Client: Which surface of the target does this minibinder cover?

Consultant: A largely hydrophobic patch, rimmed by charged residues, on PTS glucose transporter subunit IIA from an unclassified Butyrivibrio. The 63-residue binder lays two helices across it. None of these binders has been made or assayed; structures and binding effects alike are computed.

Client: The target sequence is: MGIFDKIFQGNKVVIGSPVNGKIVPIDTVSDPTFAQEMIGKGVAIIPEDGNFYAPADGTLVALFPTGHAYALNTDDGAEVLVHIGIDTVKLNGQCYDVQAKQGDTVKKGDLIVKVDLEGIKAAGYDIVTPVIISNSNKFSKVEKKDGNVTAGEAVVLLNK

The starting binder is: GREEKAEEIRKLIEFFEENREIIFGFIAIEFKDEDISEEEREDKVEKGYNLILLNLILEIKAQ

Predicted structure:
């Protein structure tokens, strides 16, 4: 293992999609807290189904009991917030079936929460899901992907 | 509404930025007795700061 291998592999942090869906620009989200990137740079995902996963290996530092939001400190140094829907805290856990616990060590692809997307829409809420790098200012570059993704496929790349 | 909450969140972020050193010092007490490098301690303090701020932001949104 040489210095070149570390340089080559250590320059990028990969944030995977938490869900099957479509990447849309964060500035299209109706809540200015996300759209103006006040919490950090990111993208949003329009989910195709209701299974939400860990976007990377790390520690699940926050998982709201309502299930609508969770945050991960990745092993690679990124701090990632997944916020499932807009204003969905008001559902008080309805439509969210939590599958993990705050404090868990997780691997990319571990199931965190199961979500009834049709129930959320029927209640009048937008299902769009911000994926925010809350420490994005620590990285020299934030590359945002676009298009359709399956869970685990890259949605954001970060240069250290 | 959303706009009012966004303004409150902006003020909270400004407060954290203006008081960063004090807040870092407060968090650092949690790690004063750990046998870790200075770099590792700084990382833990920064992660704690970011997590506290995030939780407060999400609490505002929950109101």
């Amino acid at each position: 293992m040489g210095i070149f291998d570390k340089i080559f592999q250590g320059n990028k942090v990969v944030i995977g999609s938490p869900v099957n869906g479509k990447i849309v620009p964060i500035d299209t989200v109706s809540d200015p807290t996300f759209a103006q990137e006040m919490i950090g740079k990111g993208v949003a995902i329009i989910p195709e189904d209701g299974n939400f996963y860990a976007p990377a290996d790390g520690t699940l530092v926050a998982l709201f009991p309502t299930g609508h939001a969770y945050a991960l400190n990745t092993d690679d140094g990124a701090e990632v917030l997944v916020h499932i829907g807009i204003d969905t805290v008001k559902l008080n856990g309805q439509c969210y079936d939590v599958q993990a616990k705050q404090g868990d060590t997780v691997k990319k692809g571990d199931l965190i929460v199961k979500v009834d997307l049709e129930g959320i829409k029927a209640a009048g809420y937008d299902i769009v899901t911000p994926v925010i790098i809350s420490n994005s200012n620590k990285f020299s570059k934030v590359e945002k992907k676009d298009g359709n993704v399956t869970a685990g496929e890259a949605v954001v790349l970060l240069n250290k | 509404g959303r706009e009012e909450k966004a303004e409150e969140i902006r003020k909270l972020i400004e407060f954290f930025e203006e008081n960063r050193e004090i807040i870092f010092g407060f968090i650092a007490i949690e790690f004063k007795d750990e046998d870790i490098s200075e770099e590792e301690r700084e990382d833990k303090v920064e992660k704690g700061y970011n997590l506290i701020l995030l939780n407060l932001i999400l609490e505002i949104k929950a109101q």

Is binding preserved when the binder carries Ile9Glu?

Consultant: No, predicted binding is greatly reduced. Ile9, on the first helix, rests against target Thr33 and Met38, whereas the mutant has no reliable bound position. Burying a charge there is probably costly.

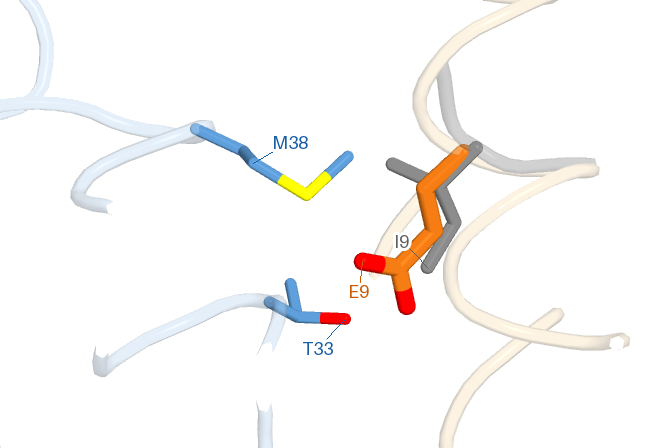
Ile9Glu overlaid on the baseline pose, with the old side chain gray, the new one orange, and target Thr33 and Met38 blue. Here and below, any dashes link polar atoms that lie close in one sampled model; only those that persist from model to model count as bonds in the text.

Client: After Gly1Ser + Glu59Met, does binding go down?

Consultant: No, it is predicted to go up sharply, and this becomes the baseline. Neither position keeps a steady contact with the target before or after, so the contacts don't explain the gain.

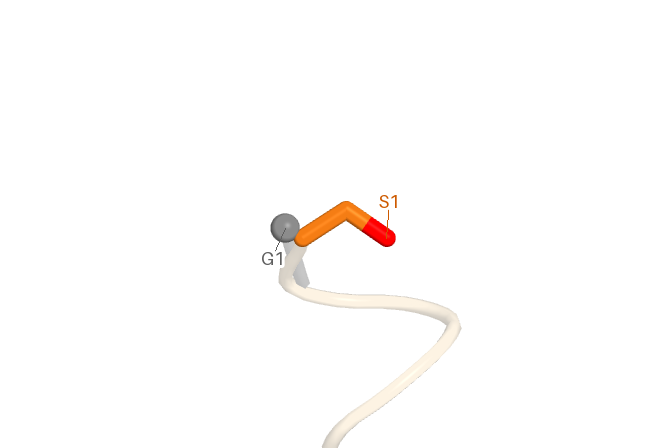
Gly1Ser, with no target residue close enough to draw.

Client: What happens to binding with Ile13Val + Leu51Ile?

Consultant: Predicted binding decreases, so the baseline stays. Ile13 leans on target Met38, which the shorter valine only grazes, while either side chain at 51 meets target Val61. Thinner packing on Met38 is a plausible cause, though neither substitution is isolated.

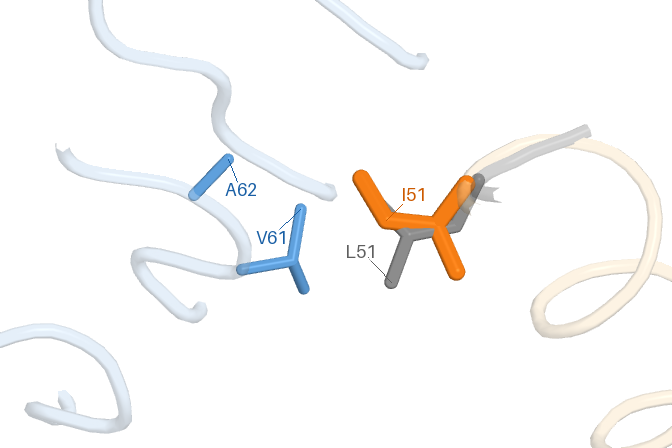
Leu51Ile beside target Val61 and Ala62.

Client: Could Glu3Phe + Ala6Asp + Glu46Tyr + Ala62Gly give a tighter hold?

Consultant: No, the modelled hold is far looser, with no dependable pose. In the baseline, binder Ala6 and Ala62 touch target Pro32 and Val89 respectively, Glu46 forms a salt bridge with target Lys138, and Glu3 has no steady partner. Three contact positions change together, so the blame can't be assigned.

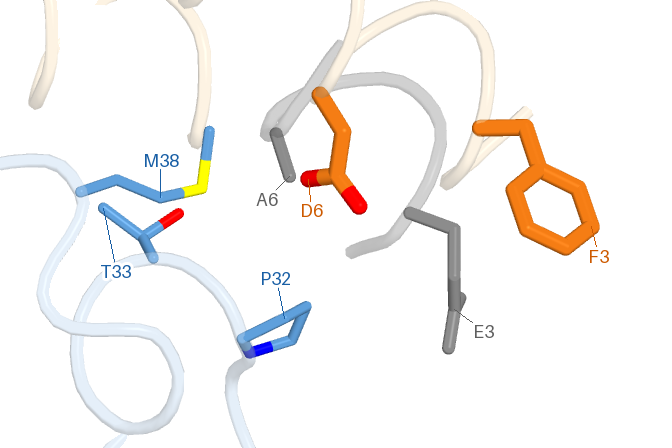
Ala6Asp and Glu3Phe, with target Pro32, Thr33 and Met38.

Client: Is binding preserved in the Ile9Val + Val45Ile + Asn55Leu + Lys61Leu mutant?

Consultant: No, it is predicted to be much reduced, and the binder's placement becomes uncertain. Baseline Lys61 pairs with target Asp31 and lies against target Phe34; leucine cannot keep that charge pair. Ile9 also sits in the interface, Asn55 skims it and Val45 makes no lasting contact, so several causes are possible.

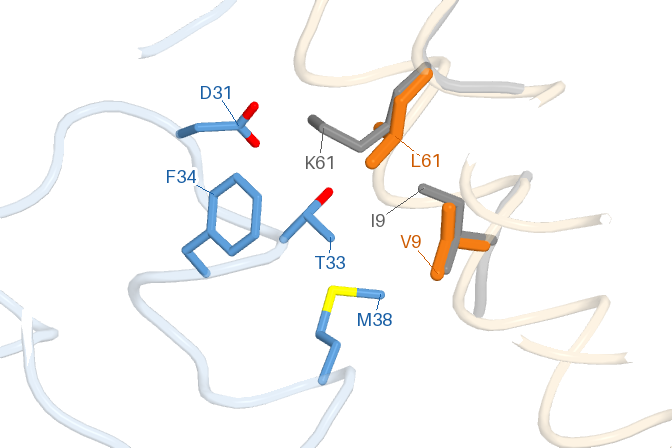
Lys61Leu and Ile9Val overlaid on the baseline pose, with target Asp31, Thr33, Phe34 and Met38.

Client: Does binding go down after Leu54Trp?

Consultant: Yes, computed binding drops steeply. Leu54, on the second helix, lightly touches target Ile39, Ala71 and Leu81. That might look like room to fill, but tryptophan yields no convincing complex, probably because its rigid double ring is too large.

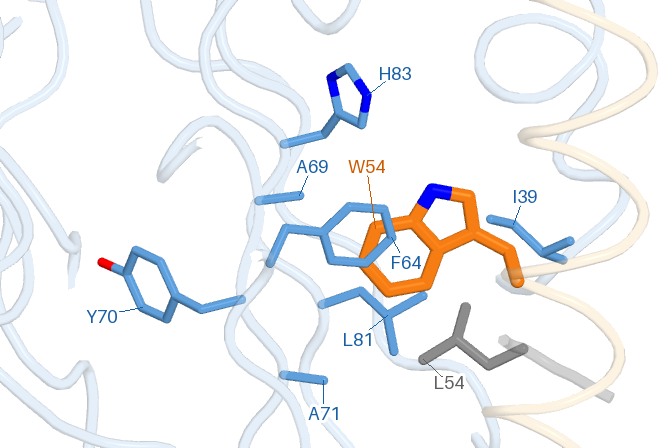
Leu54Trp among target residues including Ile39, Phe64, Ala71 and Leu81.

Client: What does Ala6His do to binding?

Consultant: Predicted binding decreases greatly. Alanine's methyl group fits against target Pro32, and with histidine no clear pose emerges. The helix likely passes too close to accommodate a ring.

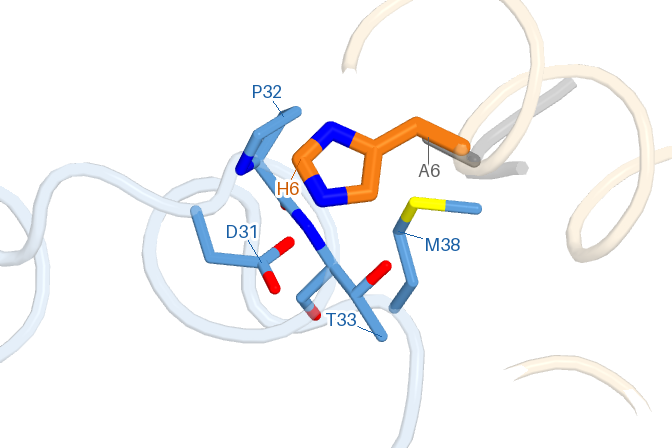
Ala6His overlaid on the baseline pose, near target Asp31, Pro32, Thr33 and Met38.

Client: Could Glu46Gln + Lys47Thr tighten the hold?

Consultant: No, a much looser hold is expected. Glu46 lies along target Lys138 and pairs with its charge, while neutral glutamine loses the contact. Position 47 brushes target Asn73 and Glu79 either way. The lost salt bridge is the likelier cause, although both substitutions may contribute.

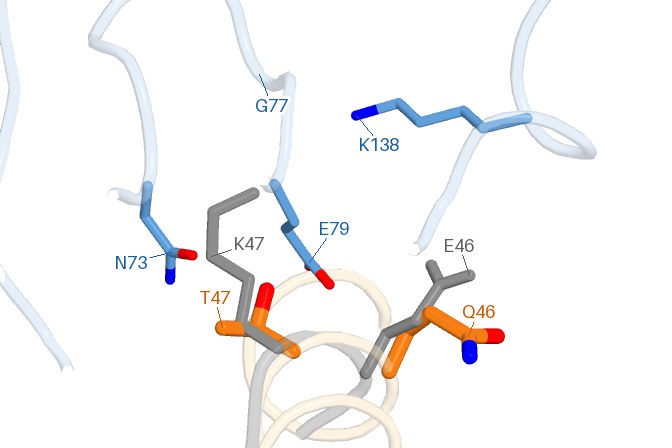
Glu46Gln and Lys47Thr, with target Asn73, Glu79 and Lys138.

Client: Is binding preserved with Ile9Val alone?

Consultant: Preserved and improved, by prediction, so Val9 joins the baseline. Valine keeps isoleucine's contact with target Met38 but gives up target Thr33, which gains a hydrogen bond from binder Lys61. A smaller, still nonpolar side chain may let the helices settle better. This also suggests that valine alone doesn't account for the earlier four-substitution loss.

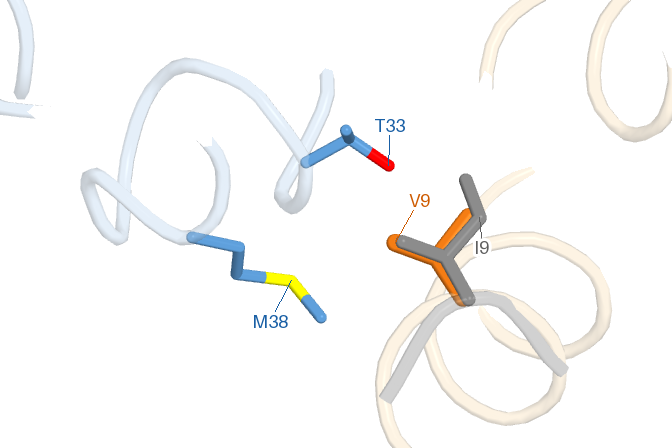
Ile9Val beside target Thr33 and Met38.

Client: After Arg10Asp + Asn50Asp + Lys61Phe + Ala62Pro, does binding fall?

Consultant: Yes, predicted binding falls a long way, leaving no trustworthy pose. In the baseline, Arg10, Asn50 and Lys61 hydrogen-bond to target Gln36, Glu79 and Thr33 respectively, and binder Ala62 meets target Val89. Aspartate at 50 could repel Glu79 and proline could distort the helix end, but these effects can't be separated.

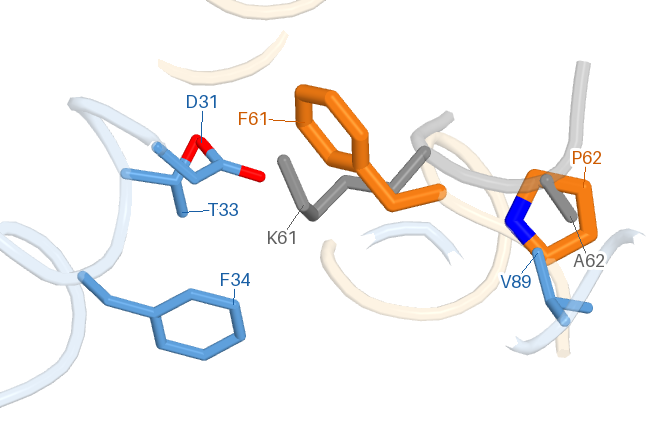
Lys61Phe and Ala62Pro overlaid on the baseline pose, with target Asp31, Thr33, Phe34 and Val89.

Client: What happens with Lys61Leu by itself?

Consultant: Modelled binding decreases sharply, and the binder finds no settled position. Lysine offers a salt bridge to target Asp31, a hydrogen bond to target Thr33, and packing against that threonine and target Phe34. Leucine could supply only the packing, which seems insufficient in this sequence background.

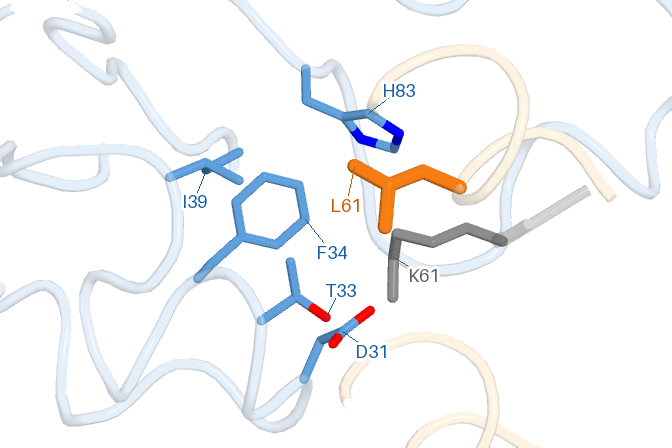
Lys61Leu with target Asp31, Thr33, Phe34, Ile39 and His83.

Client: Could Val45Thr + Tyr49Phe give a firmer grip?

Consultant: No, the predicted grip is far weaker. Neither position steadily touches the target in either design, so the contacts leave this unexplained.

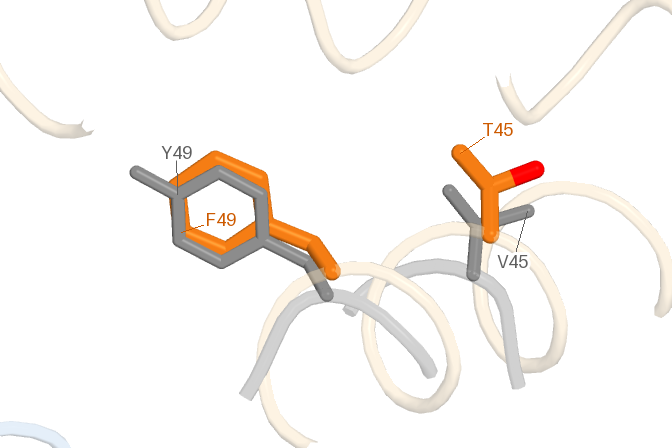
Val45Thr and Tyr49Phe, with no target residue near enough to show.

Client: Is binding preserved in Glu14Ala + Phe26Ile + Ile29Glu + Lys61Leu?

Consultant: It is predicted to improve, and all four substitutions enter the baseline. Leu61 loses lysine's polar bonds but stays against target Thr33 and Phe34. Binder Val9 picks up Thr33, and Leu58 takes over from Leu54 in packing against target Leu81. Positions 14, 26 and 29 have no steady target contact before or after. Since Lys61Leu alone fares so poorly, one or more of them apparently compensates, perhaps by adjusting how the helices sit together.

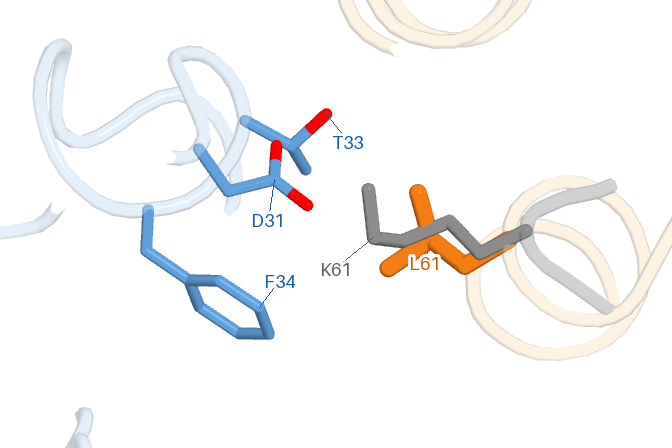
Lys61Leu beside target Asp31, Thr33 and Phe34.

Client: Does binding go down after Arg2Ala + Asp43Glu + Leu54Phe + Leu61Lys?

Consultant: Yes, computed binding goes down a lot. Arg2 hydrogen-bonds to target Ser30 and forms a salt bridge with target Asp87; alanine merely grazes target Pro32. Position 43 loses its faint touch on target Lys138, and Phe54 presses on target Ala71 and Leu81 while binder Leu58 loses Leu81. Lys61 regains its polar bonds without rescuing the mutant. Losing the arginine is a reasonable suspect, but an unproven one.

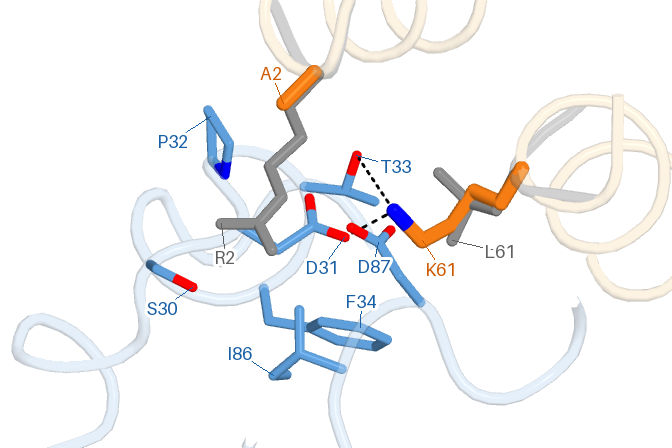
Leu61Lys and Arg2Ala, with target residues including Ser30, Asp31, Thr33 and Asp87.

Client: What happens to binding with Arg2Tyr + Glu46Asp + Leu51Met + Leu61Phe?

Consultant: It is expected to decrease greatly, with no well-defined complex. The substitutions alter both salt-bridging residues, which face target Asp87 and Lys138, and the leucines facing target Val61 and Phe34. Any of them could matter.

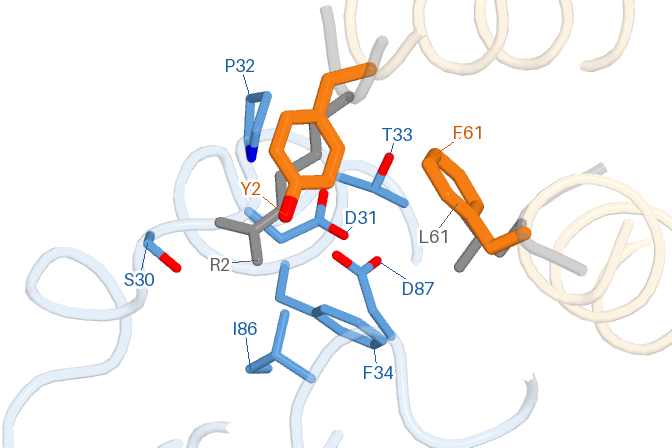
Arg2Tyr and Leu61Phe overlaid on the baseline pose, with target residues including Ser30, Phe34 and Asp87.

Client: Could Leu51Phe + Leu61His give a tighter hold?

Consultant: No, the predicted hold is much looser, and the pose is unresolved. Leu51 rests on target Val61, and Leu61 on target Thr33 and Phe34. Rings may fit poorly at one or both sites.

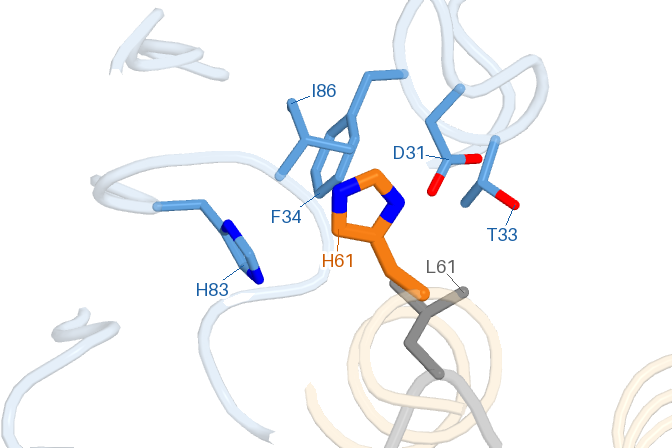
Leu61His near target Asp31, Thr33, Phe34, His83 and Ile86.

Client: Which design comes out best overall?

Consultant: The one carrying Gly1Ser + Ile9Val + Glu14Ala + Phe26Ile + Ile29Glu + Glu59Met + Lys61Leu. Its predicted binding is far better than the starting binder's, and its interface is modelled with confidence.

Its sequence is: SREEKAEEVRKLIAFFEENREIIFGIIAEEFKDEDISEEEREDKVEKGYNLILLNLILMILAQ

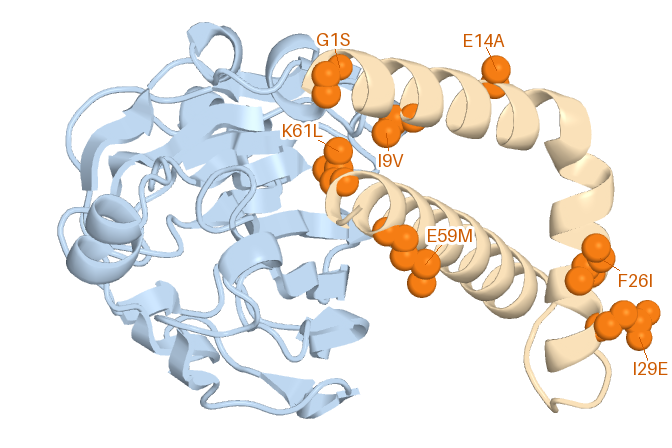
The final complex, with the target pale blue, the binder pale orange, and side chains that differ from the start as orange spheres.

Client: So what does this target want from a binder?

Consultant: The predictions favor aliphatic side chains of modest size across the hydrophobic patch. On the binder's first helix, that means small Ala6 against target Pro32, with Val9 and Ile13 against target Met38. On the second, Leu51, Ile57, Leu58 and Ala62 cover target Val61, Ile39, Phe64 and Val89 respectively.

Around the rim, they favor keeping polar partners: positive Arg2 for target Asp87, negative Glu46 for target Lys138, and Arg10 and Asn50 hydrogen-bonding to target Gln36 and Glu79, though none of these is changed alone. Binder position 61 covers target Thr33 and Phe34 with either lysine or leucine, but leucine is favored only alongside the substitutions at 14, 26 and 29.

The predictions argue against a negative charge at binder position 9, histidine at 6 and tryptophan at 54. They also warn against treating positions outside the interface as neutral, since changes there move predicted binding strongly in both directions.